A nanobody against a Pseudomonas DUF4440 protein

A tryptophan on a strand of the target, a DUF4440 domain-containing protein from Pseudomonas, offers a broad aromatic surface between a helix and a cluster of charged side chains. The binder is a 118-residue nanobody that meets this site with its three binding loops, CDR1 to CDR3. All structures and binding effects here are model predictions, and experiments might show otherwise.

Target sequence: MSMQMKARIRELEARLHQREVQLDESILRALLAEGFVEFGASGQVWTKTDVITGLQNEAFVARTIHDFELRELAADIVLATYRCGSSSADGVVSFSLRSSIWRKHLDDWQMVFHQGTKIPSLL

Starting nanobody: QVQLQESGGGLVQPGGSLRLSCAASGSIVWSWSMGWYRQVPGKERELVATITAGGSTRFADSARGRFTISRGNAKNTVYLQMNNLKPEDTAVYYCWSLKTREEGDETWGQGTQVTVSS

Predicted complex (target, then binder):
Amino acid sequence: MSMQMKARIRELEARLHQREVQLDESILRALLAEGFVEFGASGQVWTKTDVITGLQNEAFVARTIHDFELRELAADIVLATYRCGSSSADGVVSFSLRSSIWRKHLDDWQMVFHQGTKIPSLL
Amino acid sequence: QVQLQESGGGLVQPGGSLRLSCAASGSIVWSWSMGWYRQVPGKERELVATITAGGSTRFADSARGRFTISRGNAKNTVYLQMNNLKPEDTAVYYCWSLKTREEGDETWGQGTQVTVSS
């Protein structure tokens, strides 16, 4: 797996955390595959439509990516894993483990699946 | 300051129908999901039905085929249409709202009694 592919997928993950991207339905539709499903950290299942609609209405949560790893599962299919820090406007900081499956479509990558798992505070 | 207000409960005969309504008031502007849970005294609160902002629905097995759920155009109102009601549907029905995708900010209504009895 090339370092260029790892850097590209990390960049795409980070783009989904940007408020500018979250508010742009056309960019979200390009980054999320048809049939996209998320197993949310709250235990809910979200569709592509849910995410597009909800992100335009939810207050911004700043996020950081840590311990990013990429594993090639097959040609044009990769698994991304990372630890995510989330900071709400209230100053509450939480952490989660994230996994995403990305599939190359033509010349671009689309996220097919995302899962978040909350992890307890260390103290 | 956030409140969920249920209405539409009451007494109905077996086989009858009721429509529950829930409206969010106060500072609730948006919910990722809304729905209904129910509770019989002495038992755990259980899922009846939920609907996401994108329109995806989920039903308990006991409700599937008999109940339908919808959200109002403003997306801060949820309705539960209950048909072919049975005595085992007797419970307090609670409106439920999930404000954020990930933080688990749940809000519950105070409940409305549904009694199915001849």

Numbering runs sequentially along each chain and follows no antibody scheme. Each variant is built on the baseline, the best design so far, and compared with it. Substitutions are always in the binder.

1. Changing tryptophan 32 to methionine in CDR1 and arginine 58 to glutamine in CDR2 leaves predicted binding about the same. Trp32 lies against the target's Trp46, Val51, Gly54 and Glu58, and hydrogen bonds to that glutamate. Methionine gives up the bond and Val51 but reaches Asp50, so a flexible nonpolar chain seems able to fill much of the space. Binder position 58 makes no lasting contact in either form. Elsewhere, the binder's Arg101 gains a salt bridge to Glu58, while its Trp30 loses the target's Gly54. The baseline is unchanged.

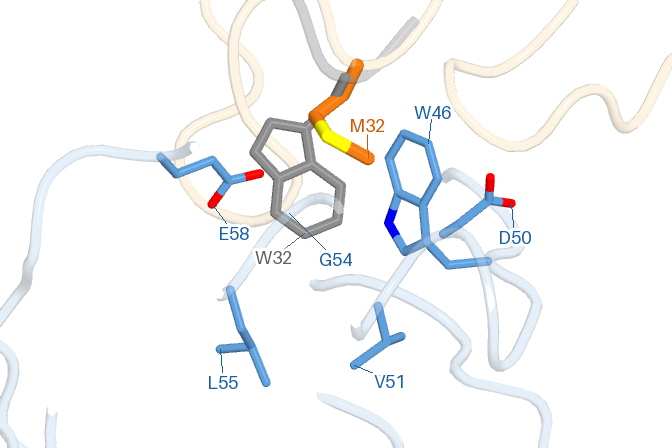
Tryptophan 32 to methionine near the target's Trp46, Val51 and Glu58, with the old side chain gray, the new one orange and target residues blue. In every panel, a dashed line is a polar contact in that particular model; only those that persist from model to model count as bonds in the text.

2. With tryptophan 32 to tyrosine and, in CDR3, threonine 100 to tryptophan, the nanobody is predicted to bind far more weakly. No reliable complex emerges, so there are no new contacts to read. Tyrosine may fit Trp32's place poorly, or a bulky ring may find no room where Thr100 only grazes the target's Glu58. Both substitutions are dropped.

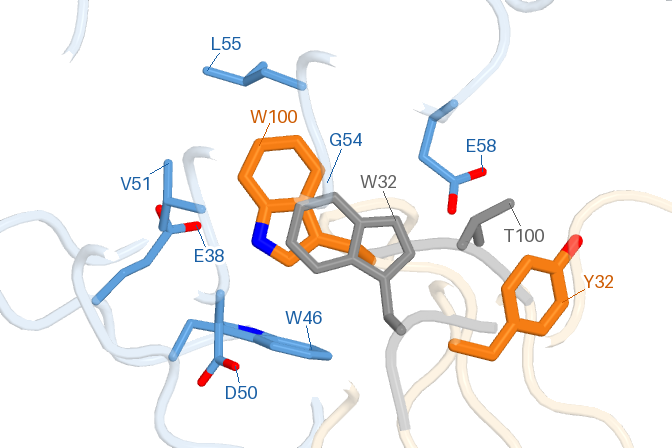
Tryptophan 32 to tyrosine and threonine 100 to tryptophan, with target residues including Trp46, Val51 and Glu58.

3. Three CDR2 substitutions, glycine 54 to valine, serine 56 to aspartate and arginine 58 to histidine, give a variant predicted to bind more weakly. The glycine's backbone hydrogen bond to the target's Asp50 gives way to valine packing against Thr49, Asp50 and Thr53 on the helix. Asp56 hydrogen bonds to the target's Thr47 but brings a negative charge near Asp50, and His58 has no stable partner. The lost bond and the repulsion plausibly outweigh the added packing, and the baseline stands.

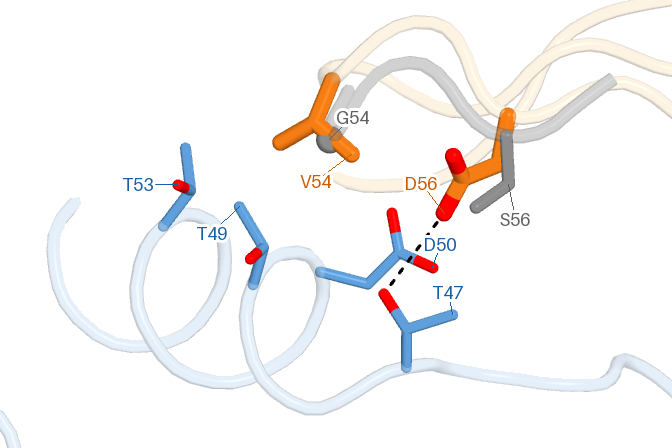
Glycine 54 to valine and serine 56 to aspartate beside the target's Thr47, Thr49, Asp50 and Thr53.

4. Alanine 53 to tyrosine in CDR2 joins arginine 101 to valine and glutamate 102 to histidine in CDR3, and binding is predicted to be much weaker. In the baseline, Arg101 forms a salt bridge with the target's Glu38 and rests on Trp46, while Glu102 pairs with the target's Arg63 and Arg98. The variant cannot be placed with confidence. Removing both charges is a likely cause, although the large tyrosine near the target's Asp50 could contribute. Nothing is kept.

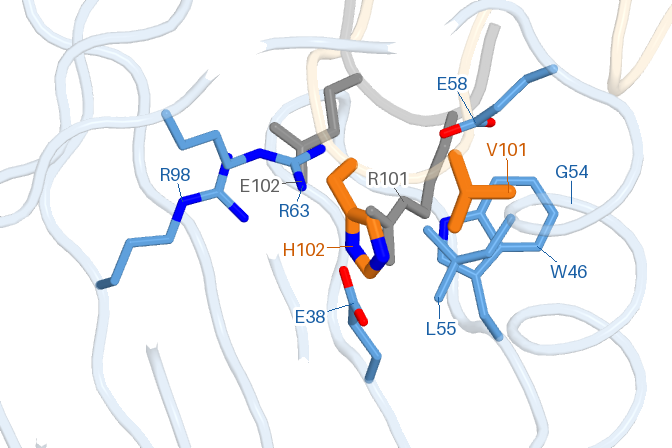
Arginine 101 to valine and glutamate 102 to histidine, with the target's Glu38, Trp46, Arg63 and Arg98.

5. Combining tryptophan 30 to leucine in CDR1 with glycine 54 to threonine, the next variant is predicted to bind more weakly. Trp30 covers the target's Thr53, Gly54 and Asn57, whereas leucine holds none of them. Thr54 hydrogen bonds to the target's Asp50 and adds packing on Thr49 and Thr53. The missing ring is the more obvious loss, but a branched side chain at 54 also appears in variant 3 and may be a cost itself. The baseline stays.

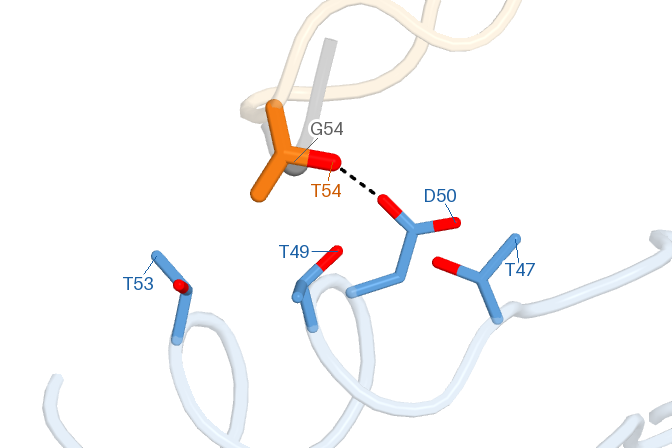
Glycine 54 to threonine beside the target's Thr47, Thr49, Asp50 and Thr53.

6. Serine 56 to tyrosine with glutamate 102 to valine also weakens predicted binding. Ser56 only brushes the target, while tyrosine settles against its Val45 and Thr47. Val102 touches the target's Val61 but forfeits the salt bridges to Arg63 and Arg98. Although the binder's Glu103 picks up a salt bridge to the target's Lys118, the new contacts apparently cannot replace an acid facing two arginines. The pair is discarded.

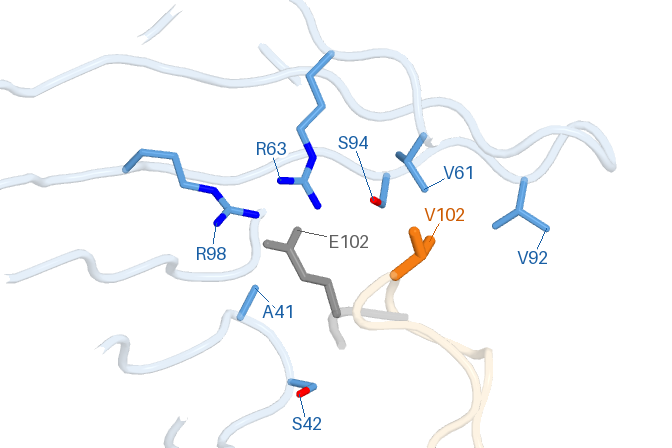
Glutamate 102 to valine among target residues including Ala41, Val61, Arg63 and Arg98.

7. When serine 33 to aspartate in CDR1 accompanies arginine 101 to valine, the design is predicted to bind far more weakly. Both original residues lie against the target's Trp46, and the variant finds no dependable binding position. Aspartate would press a charge against that ring, and valine cannot form the salt bridge to the target's Glu38. Either could be responsible, and neither is retained.

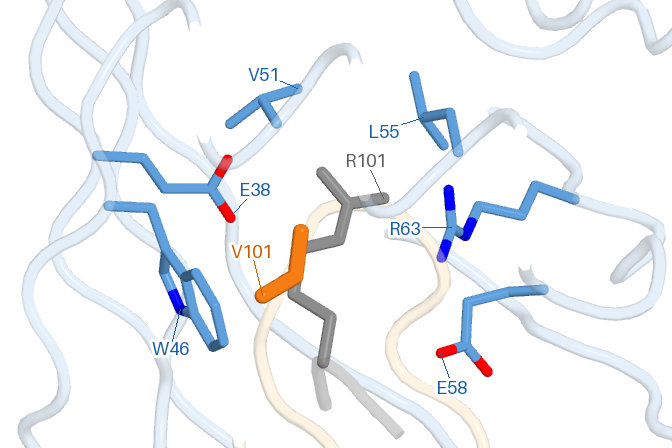
Arginine 101 to valine, with target residues including Glu38, Trp46 and Glu58.

8. Tryptophan 30 to phenylalanine with serine 33 to alanine yields a nanobody predicted to bind more tightly. Phe30 covers the same target residues as tryptophan, Thr53, Gly54 and Asn57, which suggests that one flat ring is enough. Ala33 stays against the target's Trp46, where a methyl group may suit the aromatic surface. The binder's Glu103 also gains a hydrogen bond to the target's Ser94. These contacts change too little to explain the gain clearly. This variant becomes the baseline.

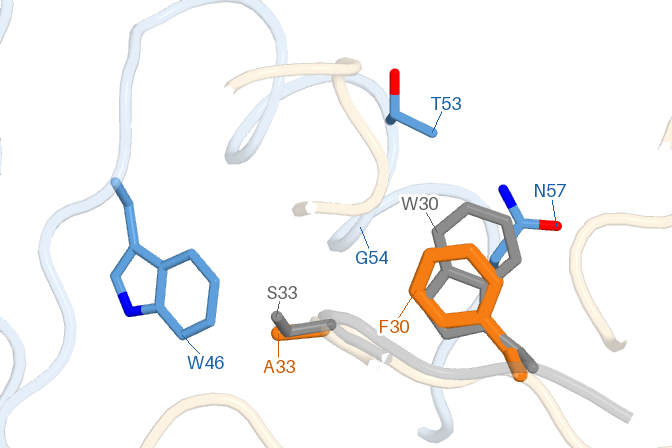
Tryptophan 30 to phenylalanine and serine 33 to alanine, with the target's Trp46, Thr53, Gly54 and Asn57.

9. Alanine 33 to serine, glycine 54 to serine and threonine 100 to asparagine together make little difference to predicted binding. Ser33 still contacts the target's Trp46, and Asn100 skims Glu58 as threonine does. Ser54 hydrogen bonds to the target's Asp50 and touches Thr49. The binder's Ser56 gains a bond to Asp50 too, while Glu103 loses its bond to Ser94. Small side chains appear to be tolerated at 33 and 54, though opposing effects could be cancelling. The baseline remains variant 8.

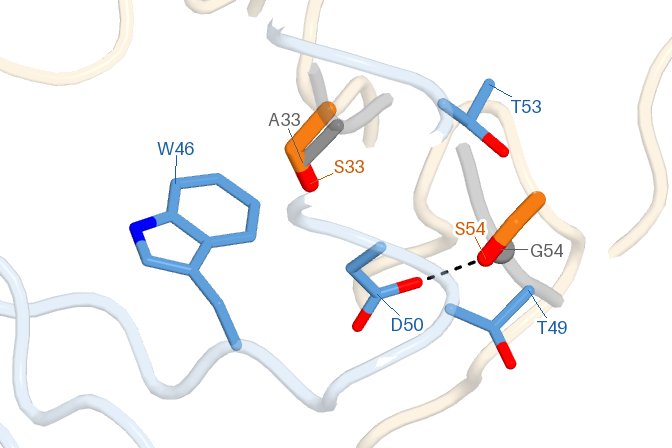
Glycine 54 to serine and alanine 33 to serine near the target's Trp46, Thr49, Asp50 and Thr53.

10. A variant with glycine 55 to alanine in CDR2, glutamate 102 to leucine and glutamate 103 to phenylalanine is predicted to bind much more weakly. Its placement on the target is unreliable. Two CDR3 acids that engage the target's Arg63, Arg98 and Ser94 become hydrophobic, which probably suits this polar patch badly. Gly55 has little contact, but an effect on loop shape cannot be excluded. All three are set aside.

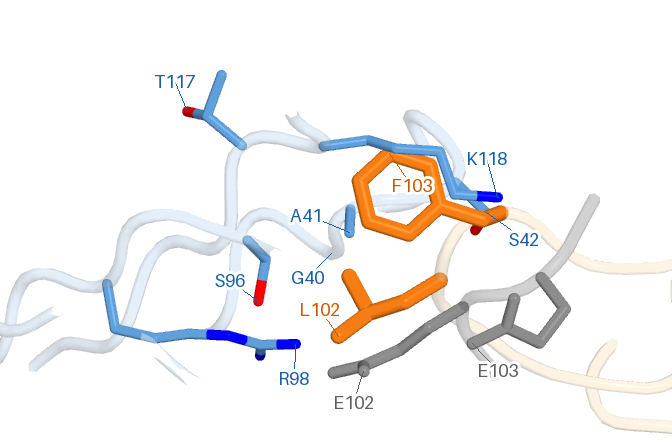
Glutamate 102 to leucine and glutamate 103 to phenylalanine, overlaid on the earlier design's pose near the target's Ala41, Arg98 and Lys118.

11. With glycine 54 to alanine, serine 56 to threonine and glutamate 102 to aspartate, binding is predicted to be tighter. Ala54 trades the backbone bond to the target's Asp50 for packing on Thr49, Asp50 and Thr53, and Thr56 supplies a hydrogen bond to Asp50. Compare variant 3, which has similar packing but an acid at 56. The shorter Asp102 keeps both arginine salt bridges and adds a hydrogen bond to the backbone of the target's Ala41, plus a backbone bond with Lys118. The binder's Phe30 loses touch with Thr53. The credit cannot be divided, and all three substitutions enter the baseline.

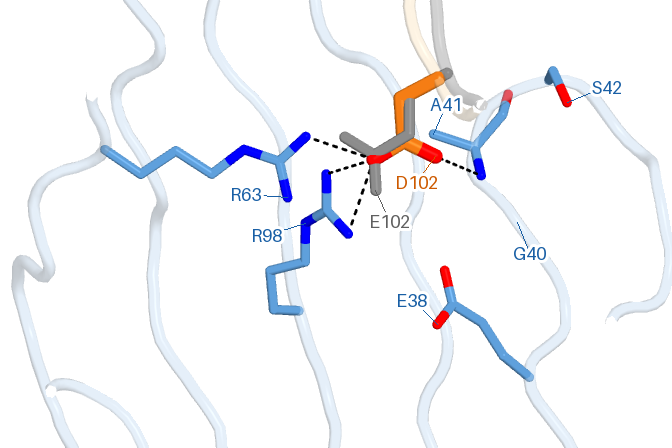
Glutamate 102 to aspartate among the target's Glu38, Ala41, Arg63 and Arg98.

12. Phenylalanine 30 to asparagine, paired with threonine 52 to glutamate in CDR2, is predicted to weaken binding greatly. Asn30 keeps the target's Asn57 but loses its Gly54. Glu52 still lies on the target's Trp46, yet replaces threonine's hydrogen bond to Asp50 with a nearby like charge, and the binder's Ala33 comes away from Trp46. Repulsion and lost packing probably combine, despite a few new contacts elsewhere. The baseline holds.

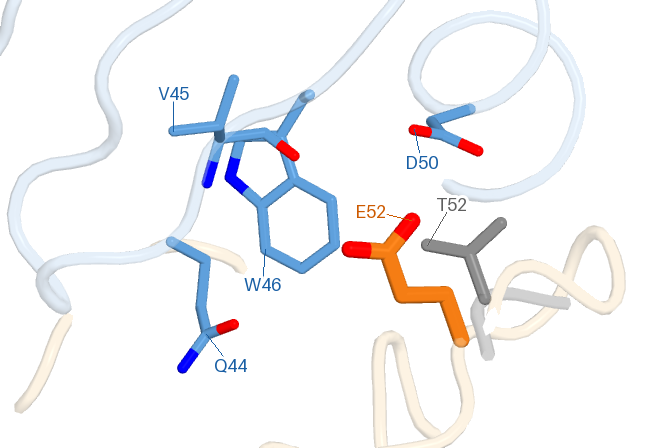
Threonine 52 to glutamate beside the target's Gln44, Val45, Trp46 and Asp50.

13. After tryptophan 32 to phenylalanine, leucine 98 to tryptophan in CDR3 and arginine 101 to phenylalanine, the nanobody is predicted to bind far more weakly. All three original residues pack around the target's Trp46, and no trustworthy complex forms for the variant. Phenylalanines cannot supply the side-chain hydrogen bond to the target's Glu58 or the salt bridge to Glu38, and tryptophan may overfill the leucine's space. None is carried forward.

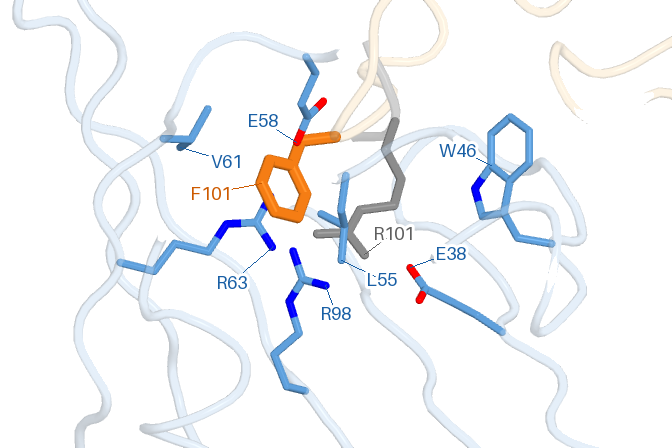
Arginine 101 to phenylalanine, overlaid on the earlier design's pose near the target's Glu38, Trp46 and Arg63.

14. Predicted binding is essentially unchanged by valine 29 to proline in CDR1, arginine 58 to asparagine and threonine 100 to serine. Position 29 has no persistent contact before or after. The binder's Arg58 and Thr100 only graze the target's Val45 and Glu58, respectively, so losing those touches presumably costs little. The baseline is retained.

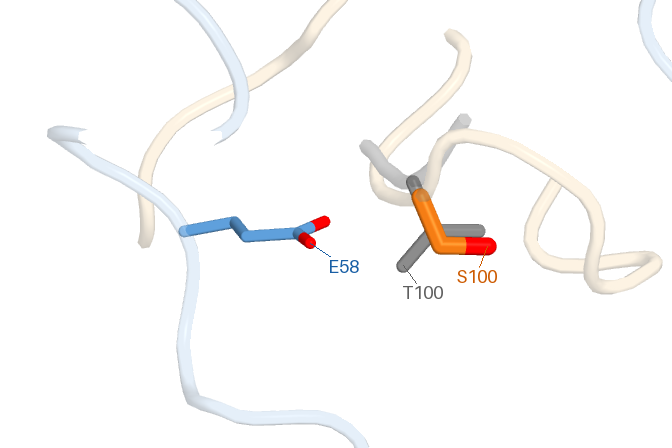
Threonine 100 to serine near the target's Glu58.

15. Valine 29 to proline with alanine 53 to glycine is predicted to bind about as tightly as the baseline. Pro29 again has no lasting contact, and glycine, like alanine, just skims the target's Thr53. The binder's Phe30 regains Thr53 and Arg101 adds packing on Glu38, while its Asp105 comes near the like-charged target Asp90. These shifts have no evident net effect, and neither substitution is adopted.

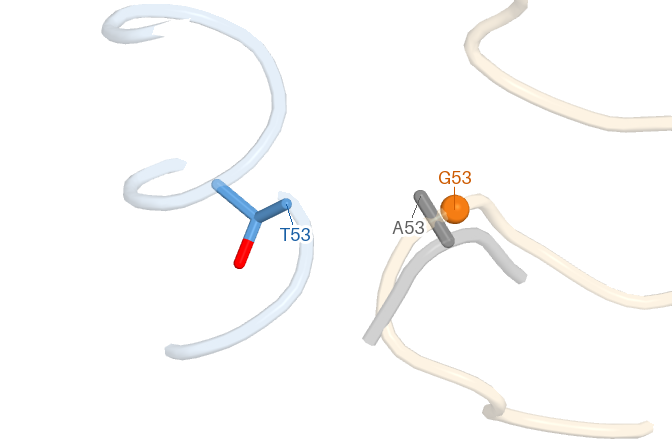
Alanine 53 to glycine near the target's Thr53.

The best design is variant 11, which carries Phe30, Ala33, Ala54, Thr56 and Asp102. It is predicted to bind far more tightly than the starting nanobody, and its interface is modelled with confidence.

Final nanobody: QVQLQESGGGLVQPGGSLRLSCAASGSIVFSWAMGWYRQVPGKERELVATITAAGTTRFADSARGRFTISRGNAKNTVYLQMNNLKPEDTAVYYCWSLKTRDEGDETWGQGTQVTVSS

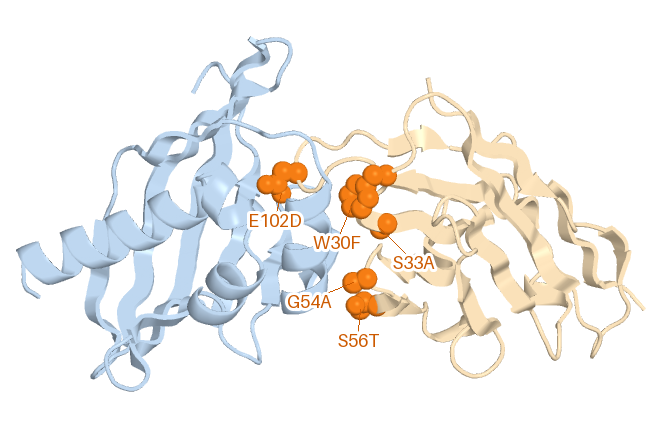
The whole final complex, with the target pale blue, the binder pale orange and side chains that differ from the start as orange spheres.

The predictions favor a binder that surrounds the target's Trp46 with Trp32, a small uncharged residue at 33, Thr52, Leu98 and Arg101, though methionine seems tolerated at 32. Along the target's helix, they favor an aromatic ring at binder position 30, a small side chain at 54, and neutral hydrogen-bond donors at 52 and 56 facing Asp50. In CDR3 they favor complementary charges: arginine at 101 for the target's Glu38, and an acid at 102, aspartate in the best design, for its Arg63 and Arg98. Binder positions 29 and 58 appear permissive, as do 53 and 100 for small residues.

The predictions disfavor acids near the target's Asp50 or Trp46, loss of either charge at 101 and 102, and added bulk at 53, 54, 98 or 100. Because every variant combines substitutions, each of these preferences is inferred from a pattern and has not been tested alone.